# Minibinder mutations against an anti-sigma factor antagonist

The target was an anti-sigma factor antagonist, or possibly one domain of it.

Target sequence: MAETEGAAVPERLLITRTTTGDGVSLVVLAGEVDLDGSGRLREVLLASVESAPGTVVDFGEVGFLDSSGINVLISAHRAAESRGVWFRLAAPRDAVERVLRLVGVDALIPCYPSVERALTA

Starting binder: MPPSEREELRRLIERYERHQERLRRRLRRMREEGAPREEYEALLSAFELEQEIIKRLFAEYRSA

The two are predicted to dock like this:
């Protein structure tokens, strides 16, 4: 019999995808984006890019973003460009904002201080 | 740089170093198990980027 208490430890990354009235995909992240969650994130973002005229990725509850997550964002951005749809980042917190700036992603992918601004850009 | 911000930067660097070690272990396992080349190269790219992130964070830390 499998013990479920240890298996119930919360996911390090929670991903929620919703669609706005305009058909825009809003992908809300909470927790940490690293190797363990990056595969799921990749699947969600590519599906969003394939099915919506635009995507906002909300980092407001994300405390950590490693290179695996950054590579996923770059891949989704390139997929969006290929399809002629937009892809935007929103609300990165201090540590995440620092790393996005440090690697130049904030110059590559449009990044906004809030979801509202990303949606109305 | 204020001492509290310098300490936050140091903790961030340590966090990236721990994550890089997990990437290194995964790369080693992939090599041992003969993982598909494409999967190995993708993870190697992430490892190299993390190495660059750590290097740049240290540069900021040292210049503070």
């Amino acid at each position: 019999m499998a013990e479920t208490e240890g298996a119930a430890v919360p996911e390090r990354l929670l991903i929620t995808r919703t669609t706005t009235g305009d058909g825009v995909s809003l992908v809300v992240l909470a927790g940490e984006v690293d190797l363990d969650g990056s595969g799921r994130l990749r699947e969600v973002l590519l599906a969003s890019v394939e099915s919506a005229p635009g995507t906002v990725v909300d980092f407001g509850e994300v405390g950590f973003l490693d290179s695996s997550g950054i590579n996923v964002l770059i891949s989704a951005h390139r997929a969006a460009e290929s399809r002629g749809v937009w892809f935007r980042l929103a609300a990165p917190r201090d540590a995440v904002e620092r790393v996005l700036r440090l690697v130049g992603v904030d110059a590559l992918i449009p990044c906004y201080p809030s979801v509202e601004r990303a949606l109305t850009a | 740089m204020p001492p509290s911000e310098r300490e936050e930067l140091r903790r961030l660097i340590e966090r990236y170093e721990r994550h890089q070690e997990r990437l290194r272990r995964r790369l080693r396992r992939m090599r041992e198990e003969g993982a598909p080349r494409e999967e190995y190269e993708a993870l190697l790219s992430a490892f190299e980027l993390e190495q660059e992130i750590i290097k740049r964070l240290f540069a900021e830390y040292r210049s503070a």

The structures and effects on binding described here all came from computation, and none was measured.

## 1. E5L, A46L, E60K

E5 in the binder's first helix and E60 in its second both formed salt bridges with the target's R98, while A46 lay against the target's S67, hydrogen-bonding through backbone. Predicted affinity was far lower for the mutant. Both bridges disappeared, although the binder's E8 made a new one, and L46 extended to the target's S68 and N71. Removing acids and adding a lysine near an arginine probably hurt, but the three mutations were not separated.

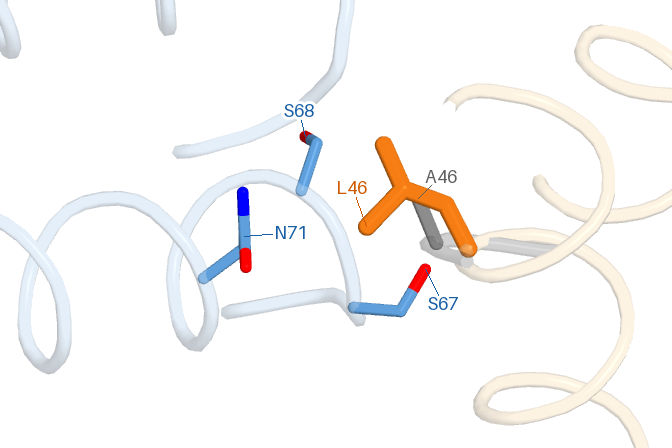
A46L with target residues S67, S68 and N71, with the old side chain gray, the new one orange and the target's residues blue. In every panel, a dashed line is a polar contact in that particular model; the text counts only contacts that most of the models share.

## 2. E50L

The binder's E50, in helix 2, hydrogen-bonded to the target's S67 but sat close to the like charge of its D66. Leucine made predicted affinity much lower. L50 only grazed S67, and the binder's Y16 lost contact with the target's V99. A bulky hydrophobic group probably fitted this polar spot badly.

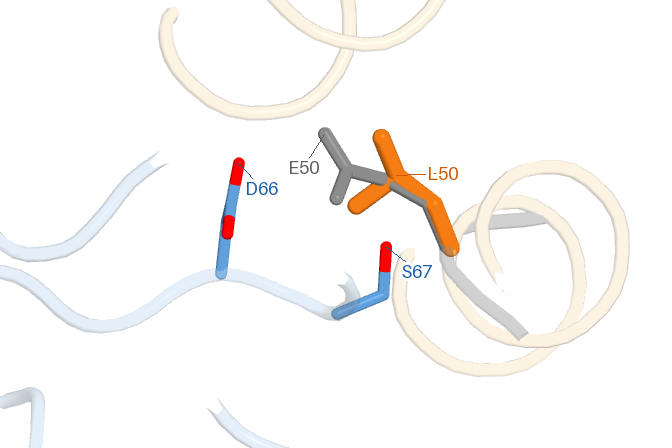
E50L beside the target's D66 and S67.

## 3. F47L

F47, in binder helix 2, made only glancing contact with the target's S67. The mutant had lower predicted affinity. L47 kept no consistent hold on the target, but so small a change in contacts hardly explained the result.

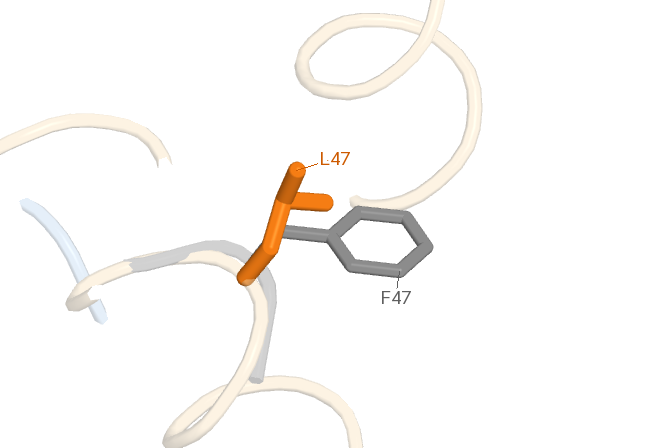
F47L, with no target residue near enough to draw.

## 4. R15Y, L43F, L49R

In binder helix 1, R15 paired with the target's E32 and rested on its F64. In helix 2, L43 touched the target's L35, and L49 its S67 and I70. Predicted affinity came out far lower, and the mutant could not be placed reliably on the target. Losing a salt bridge or putting a charge against I70 could have contributed, but no single mutation could be blamed.

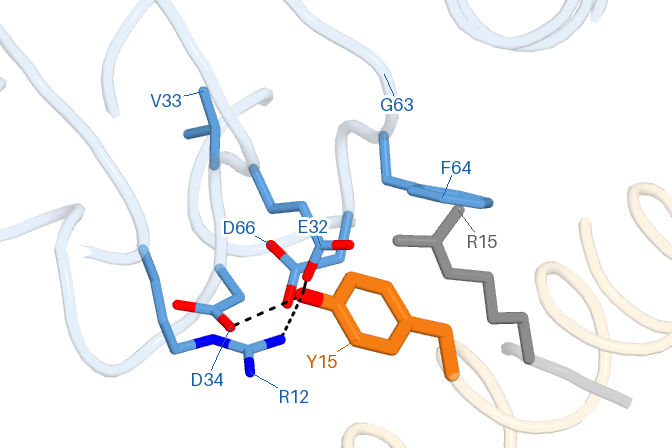
R15Y among the target's R12, E32, V33, D34, G63, F64 and D66.

## 5. I53P

I53, midway along binder helix 2, nestled against the target's V99 and V103. With proline, predicted affinity was much lower and the model found no dependable binding arrangement. Proline lacks the backbone NH that a helix needs, so it probably distorted the helix while also removing a hydrophobic contact.

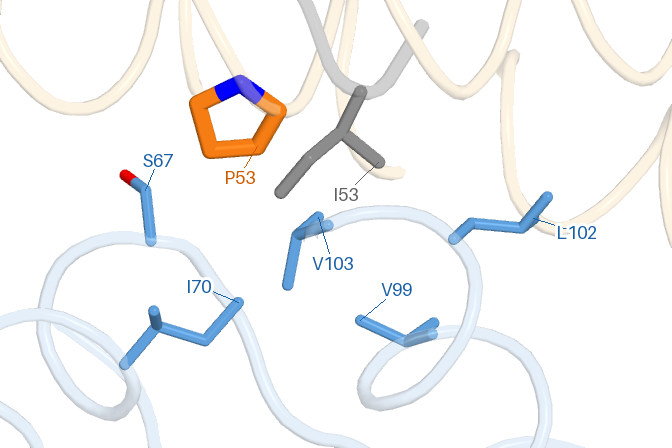
I53P with the target's S67, I70, V99, L102 and V103.

## 6. A46I

The binder's small A46 sat against the target's S67, with a backbone hydrogen bond between them. Isoleucine gave lower predicted affinity. I46 kept that bond and also reached the target's S68 and N71. The added contact probably covered polar groups without offering them partners, and β-branched residues also suit helices less well than alanine.

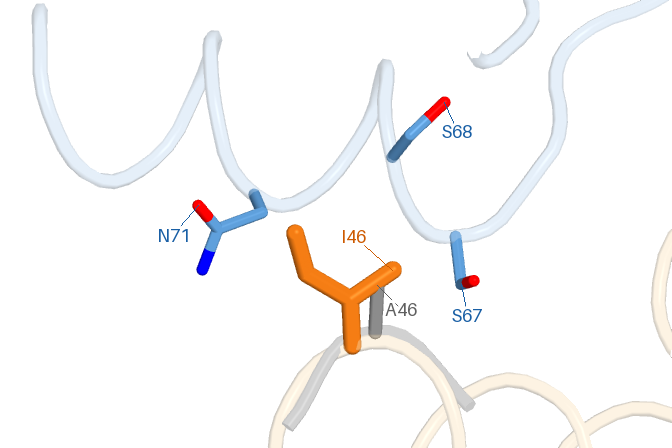
A46I next to the target's S67, S68 and N71.

## 7. A46I, R56H, E60V

All three sites lay in binder helix 2: A46 met the target's S67, R56 lay along its L102 and hydrogen-bonded to that residue's backbone, and E60 paired with its R98. Predicted affinity was far lower, with no trustworthy model of the complex. A46I had been unfavorable alone, and the larger drop suggested a further cost from R56H, E60V or both.

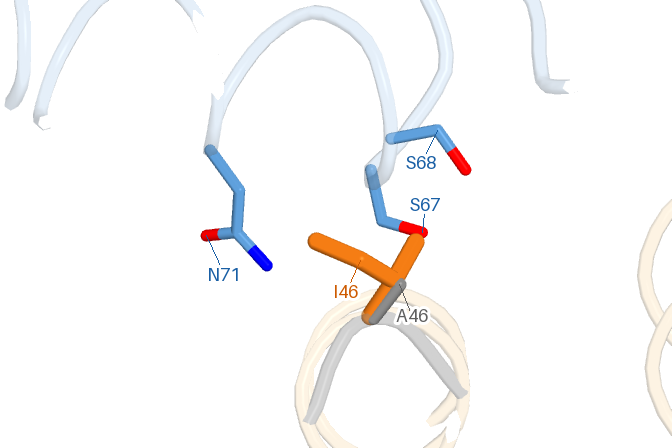
A46I with the target's S67, S68 and N71, the mutant overlaid on the parent's pose.

## 8. E50A

The binder's E50 hydrogen-bonded to the side chain and backbone of the target's S67, close to the acidic D66. Alanine gave higher predicted affinity, and this mutant became the parent sequence.

A50 scarcely reached S67. The binder's H19 left the target's D34 and F64 to hydrogen-bond with D66 and S67, while the binder's R22 lost its bridge to D34. Relief of charge repulsion probably helped, but leucine had removed the same charge and fared badly. Small size therefore seemed to matter too, perhaps by making room for H19.

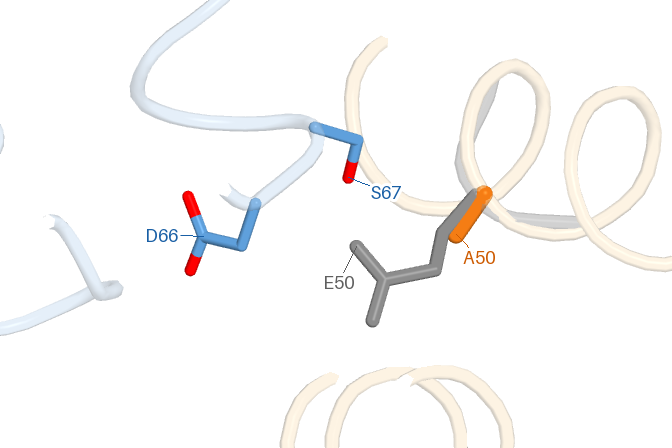
E50A beside the target's D66 and S67.

## 9. R22V

R22, in binder helix 1, still formed a salt bridge with the target's D36. Predicted affinity was essentially unchanged, and the parent sequence was kept. V22 made no lasting contact, which suggested that this bridge at the edge of the interface contributed little.

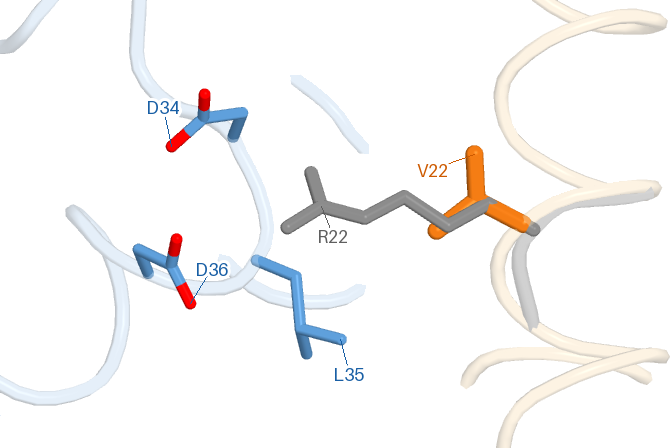
R22V near the target's D34, L35 and D36.

## 10. E5W, R26L, L49V

The binder's E5 paired with the target's R98, R26 brushed its L35 and D36, and L49 rested on its S67 and I70. Together the mutations left predicted affinity lower. W5 made no regular contact, L26 skimmed L35, and the shorter V49 kept S67 but lost I70. The missing bridge and the missing hydrophobic contact were both plausible causes.

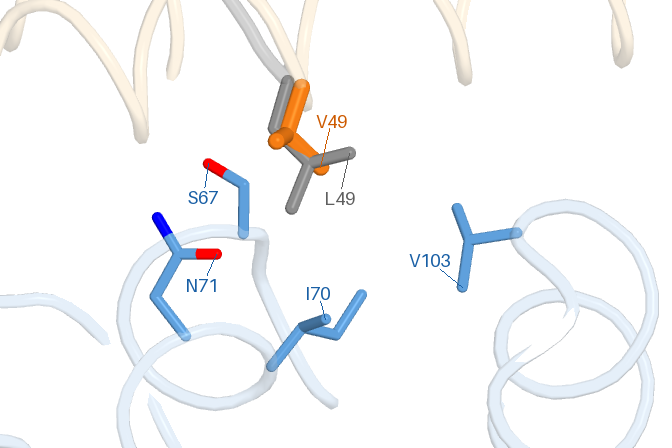
L49V with the target's S67, I70, N71 and V103.

## 11. L12D

L12, in binder helix 1, lay against the target's F64 and A95. Predicted affinity was far lower with aspartate. D12 gave up those contacts and formed a salt bridge with the target's R98, while the binder's E5 lost its own. In this parent sequence, the mutation apparently sacrificed hydrophobic contact merely to swap one R98 partner for another.

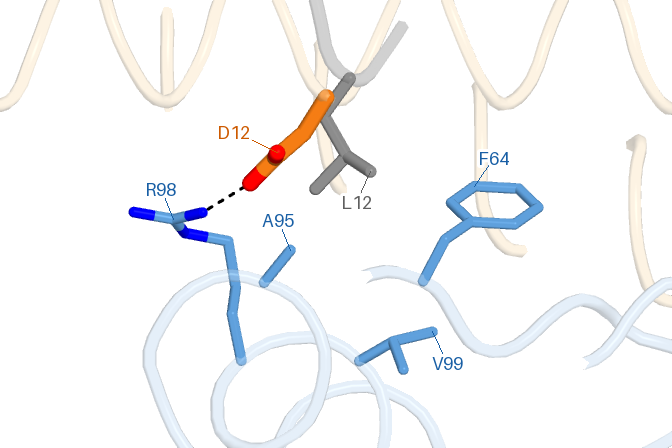
L12D with the target's F64, A95, R98 and V99.

## 12. Y16H, A42Q, Q51L

Y16, in binder helix 1, touched the target's F64, D66 and V99 and hydrogen-bonded to the backbone of its L65. A42 and Q51, in helix 2, had no regular partners. The mutant's predicted affinity was about level with that of the parent sequence, which stayed in place.

H16 retained only F64 and D66, Q42 grazed the target's N71, and L51 stayed clear of the target. Tyrosine's longer reach seemed dispensable here, though new contacts from the binder's R22, L49 and I53 may have compensated.

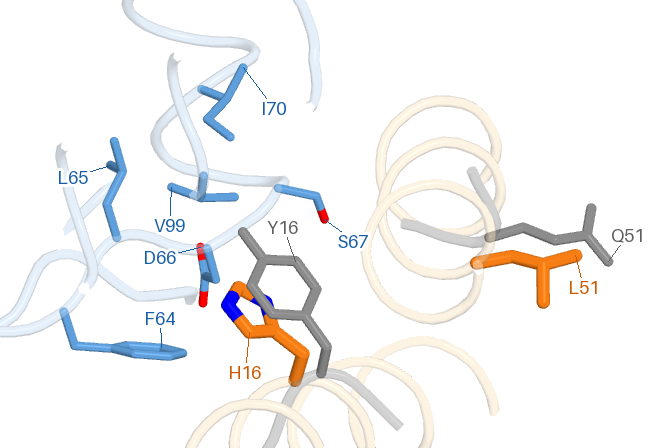
Y16H and Q51L with the target's F64, L65, D66, S67, I70 and V99.

## 13. L9W

L9, in binder helix 1, leaned on the target's R98. Tryptophan made predicted affinity much lower. W9 still touched R98, but the binder's E5 and E60 both lost their salt bridges to it. The large ring probably kept the arginine from sitting where those acids could reach it.

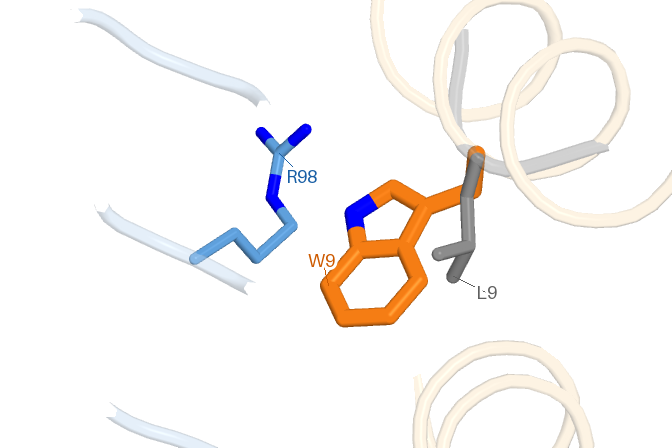
L9W against the target's R98.

## 14. A42Q

A42, in binder helix 2, had no consistent contact with the target. Predicted affinity hardly moved, and the mutation was not kept. Q42 only brushed the target's N71, as might be expected of a peripheral position.

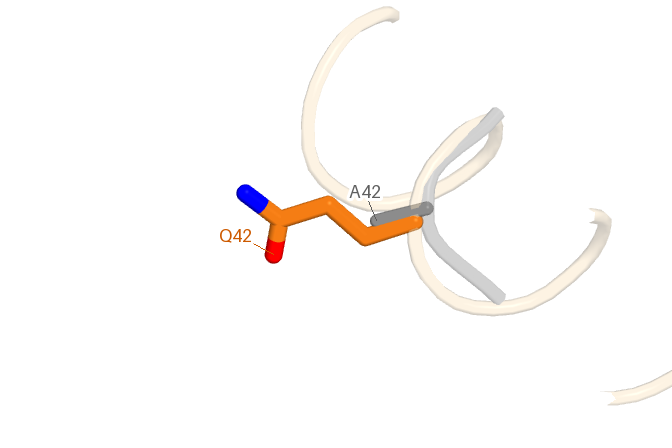
A42Q, with no target residue within drawing range.

## 15. L23F, L57Y, E60Q

The binder's L23 touched the target's L35, L57 touched its L102, and E60 paired with its R98. The combination had far lower predicted affinity. F23 added contact with the target's S68, and Y57 reached R98 and hydrogen-bonded to the backbone of the target's V99. However, Q60 could not form the salt bridge, and the binder's L9, Y16 and H19 each lost an interaction. Crowding by the rings, the lost charge or both may have outweighed the gains.

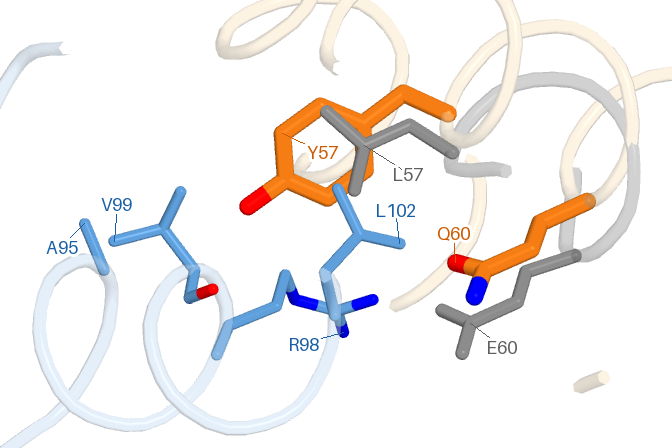
L57Y and E60Q with the target's A95, R98, V99 and L102.

## 16. R26V, S45K, R56L

The binder's R26 lightly touched the target's L35 and D36, S45 hydrogen-bonded to its N71, and R56 lay on its L102, bonding to the backbone. Predicted affinity stayed about the same, so the parent sequence was retained. V26 and K45 made only faint contacts, while L56 still covered L102. Neither lost hydrogen bond appeared essential, although gains at the binder's R22 and I53 could have masked a cost.

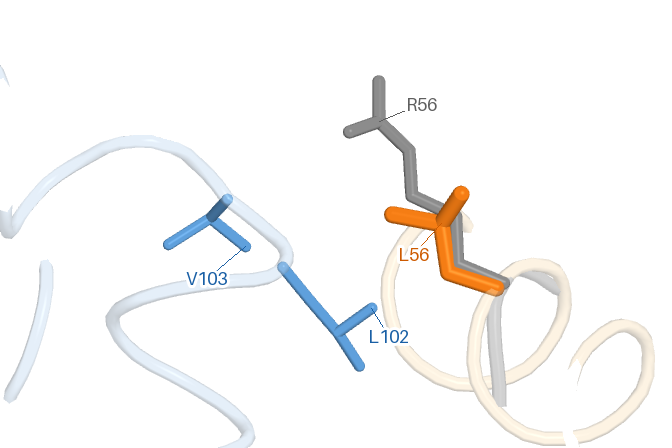
R56L beside the target's L102 and V103.

## 17. Y16H, H19A, A46D

The binder's Y16 contacted the target's F64, L65, D66 and V99. H19 hydrogen-bonded to the target's D66 and S67, and A46 touched its S68 while keeping the backbone bond to S67. Predicted affinity was higher, and all three mutations passed into the new parent sequence.

H16 and A19 both settled against F64 and D66. D46 added hydrogen bonds to the target's S68 and N71, while the binder's S45 lost its bond to N71. The binder's R15 gained a bridge to the target's D34, and I53 gained contact with S67 and V99. Aspartate plausibly gave the patch around position 46 the polar partner that isoleucine could not, but no mutant isolated its contribution.

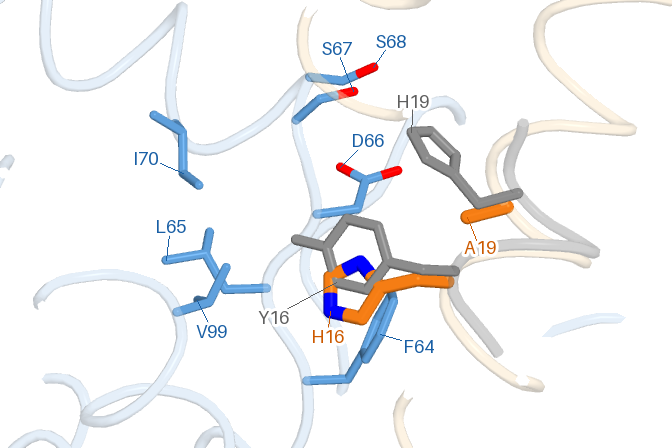
Y16H and H19A with the target's F64, L65, D66, S67, S68, I70 and V99.

## 18. L23M

L23, in binder helix 1, rested on the target's L35. Methionine left predicted affinity roughly unchanged and was not adopted. M23 made only light contact with the target's L35, D66, S67 and S68. The binder's L43 picked up L35 while D46 lost its bond to S68, so gains and losses may have balanced.

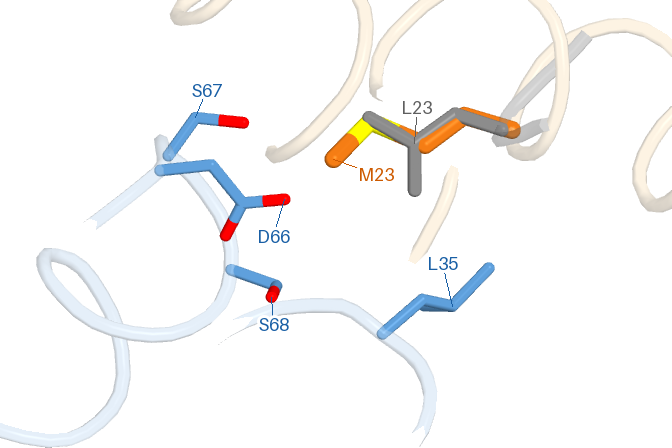
L23M among the target's L35, D66, S67 and S68.

## 19. L12D, R29Q, M30L

In binder helix 1, L12 touched the target's F64 and A95, whereas R29 and M30 had no persistent partners. Predicted affinity was similar to that of the parent sequence, which was kept.

D12 again paired with the target's R98, and this time the binder's E60 lost its bridge. R15 also lost its bridge to the target's D34, while Q29 and L30 stayed off the interface. The contacts did not explain why L12D was tolerated here after being so costly in mutant 11. The newer parent, with A19 also covering F64, or the accompanying mutations may have cushioned it.

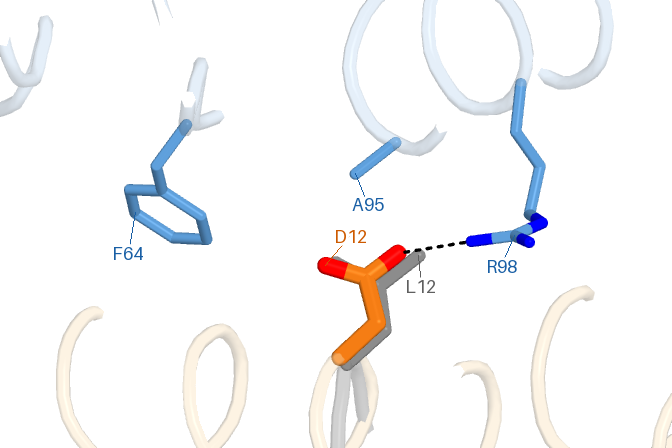
L12D with the target's F64, A95 and R98.

## The final design and what the target wants

The best design was mutant 17, carrying Y16H, H19A, A46D and E50A. Its predicted affinity was higher than the starting binder's, and its interface was modelled with confidence.

Final binder: MPPSEREELRRLIERHERAQERLRRRLRRMREEGAPREEYEALLSDFELAQEIIKRLFAEYRSA

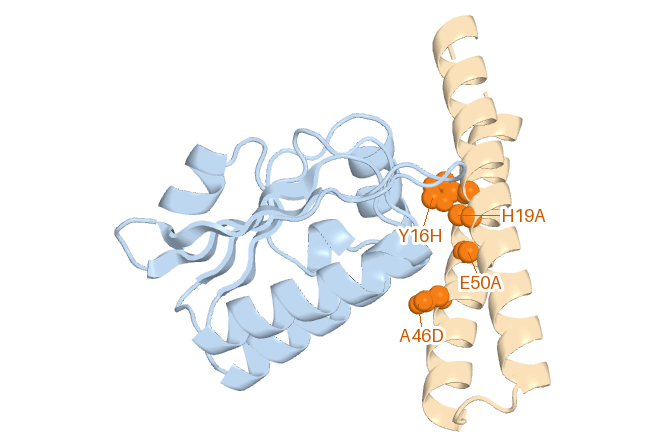
The final complex, with the target pale blue, the binder pale orange and the side chains that differ from the start as orange spheres.

The predictions favored medium-sized hydrophobic side chains at binder positions 49, 53 and 57, facing the target's I70, V99, V103 and L102. Around the target's R98, they favored acids at binder positions 5 and 60 with leucine at 9, although those acids were never mutated alone. Near the target's F64, leucine was the safer choice at binder position 12, histidine or tyrosine served at 16, and R15 supplied a positive charge for the target's E32 and D34.

The target's polar stretch from D66 to N71 was where the predicted gains arose. The clearest preference was for a small, uncharged residue at binder position 50. Aspartate at 46 and alanine at 19 were favored as part of a combination with H16. Binder positions 22 and 42 tolerated substitution, 23 accepted methionine, and 26, 45 and 56 tolerated a joint change.

The predictions argued against bulky hydrophobic residues at binder positions 46 and 50, tryptophan at 9, proline at 53 and leucine in place of F47. Extra contacts alone were a poor guide: larger side chains repeatedly touched more of the target while predicted affinity was lower.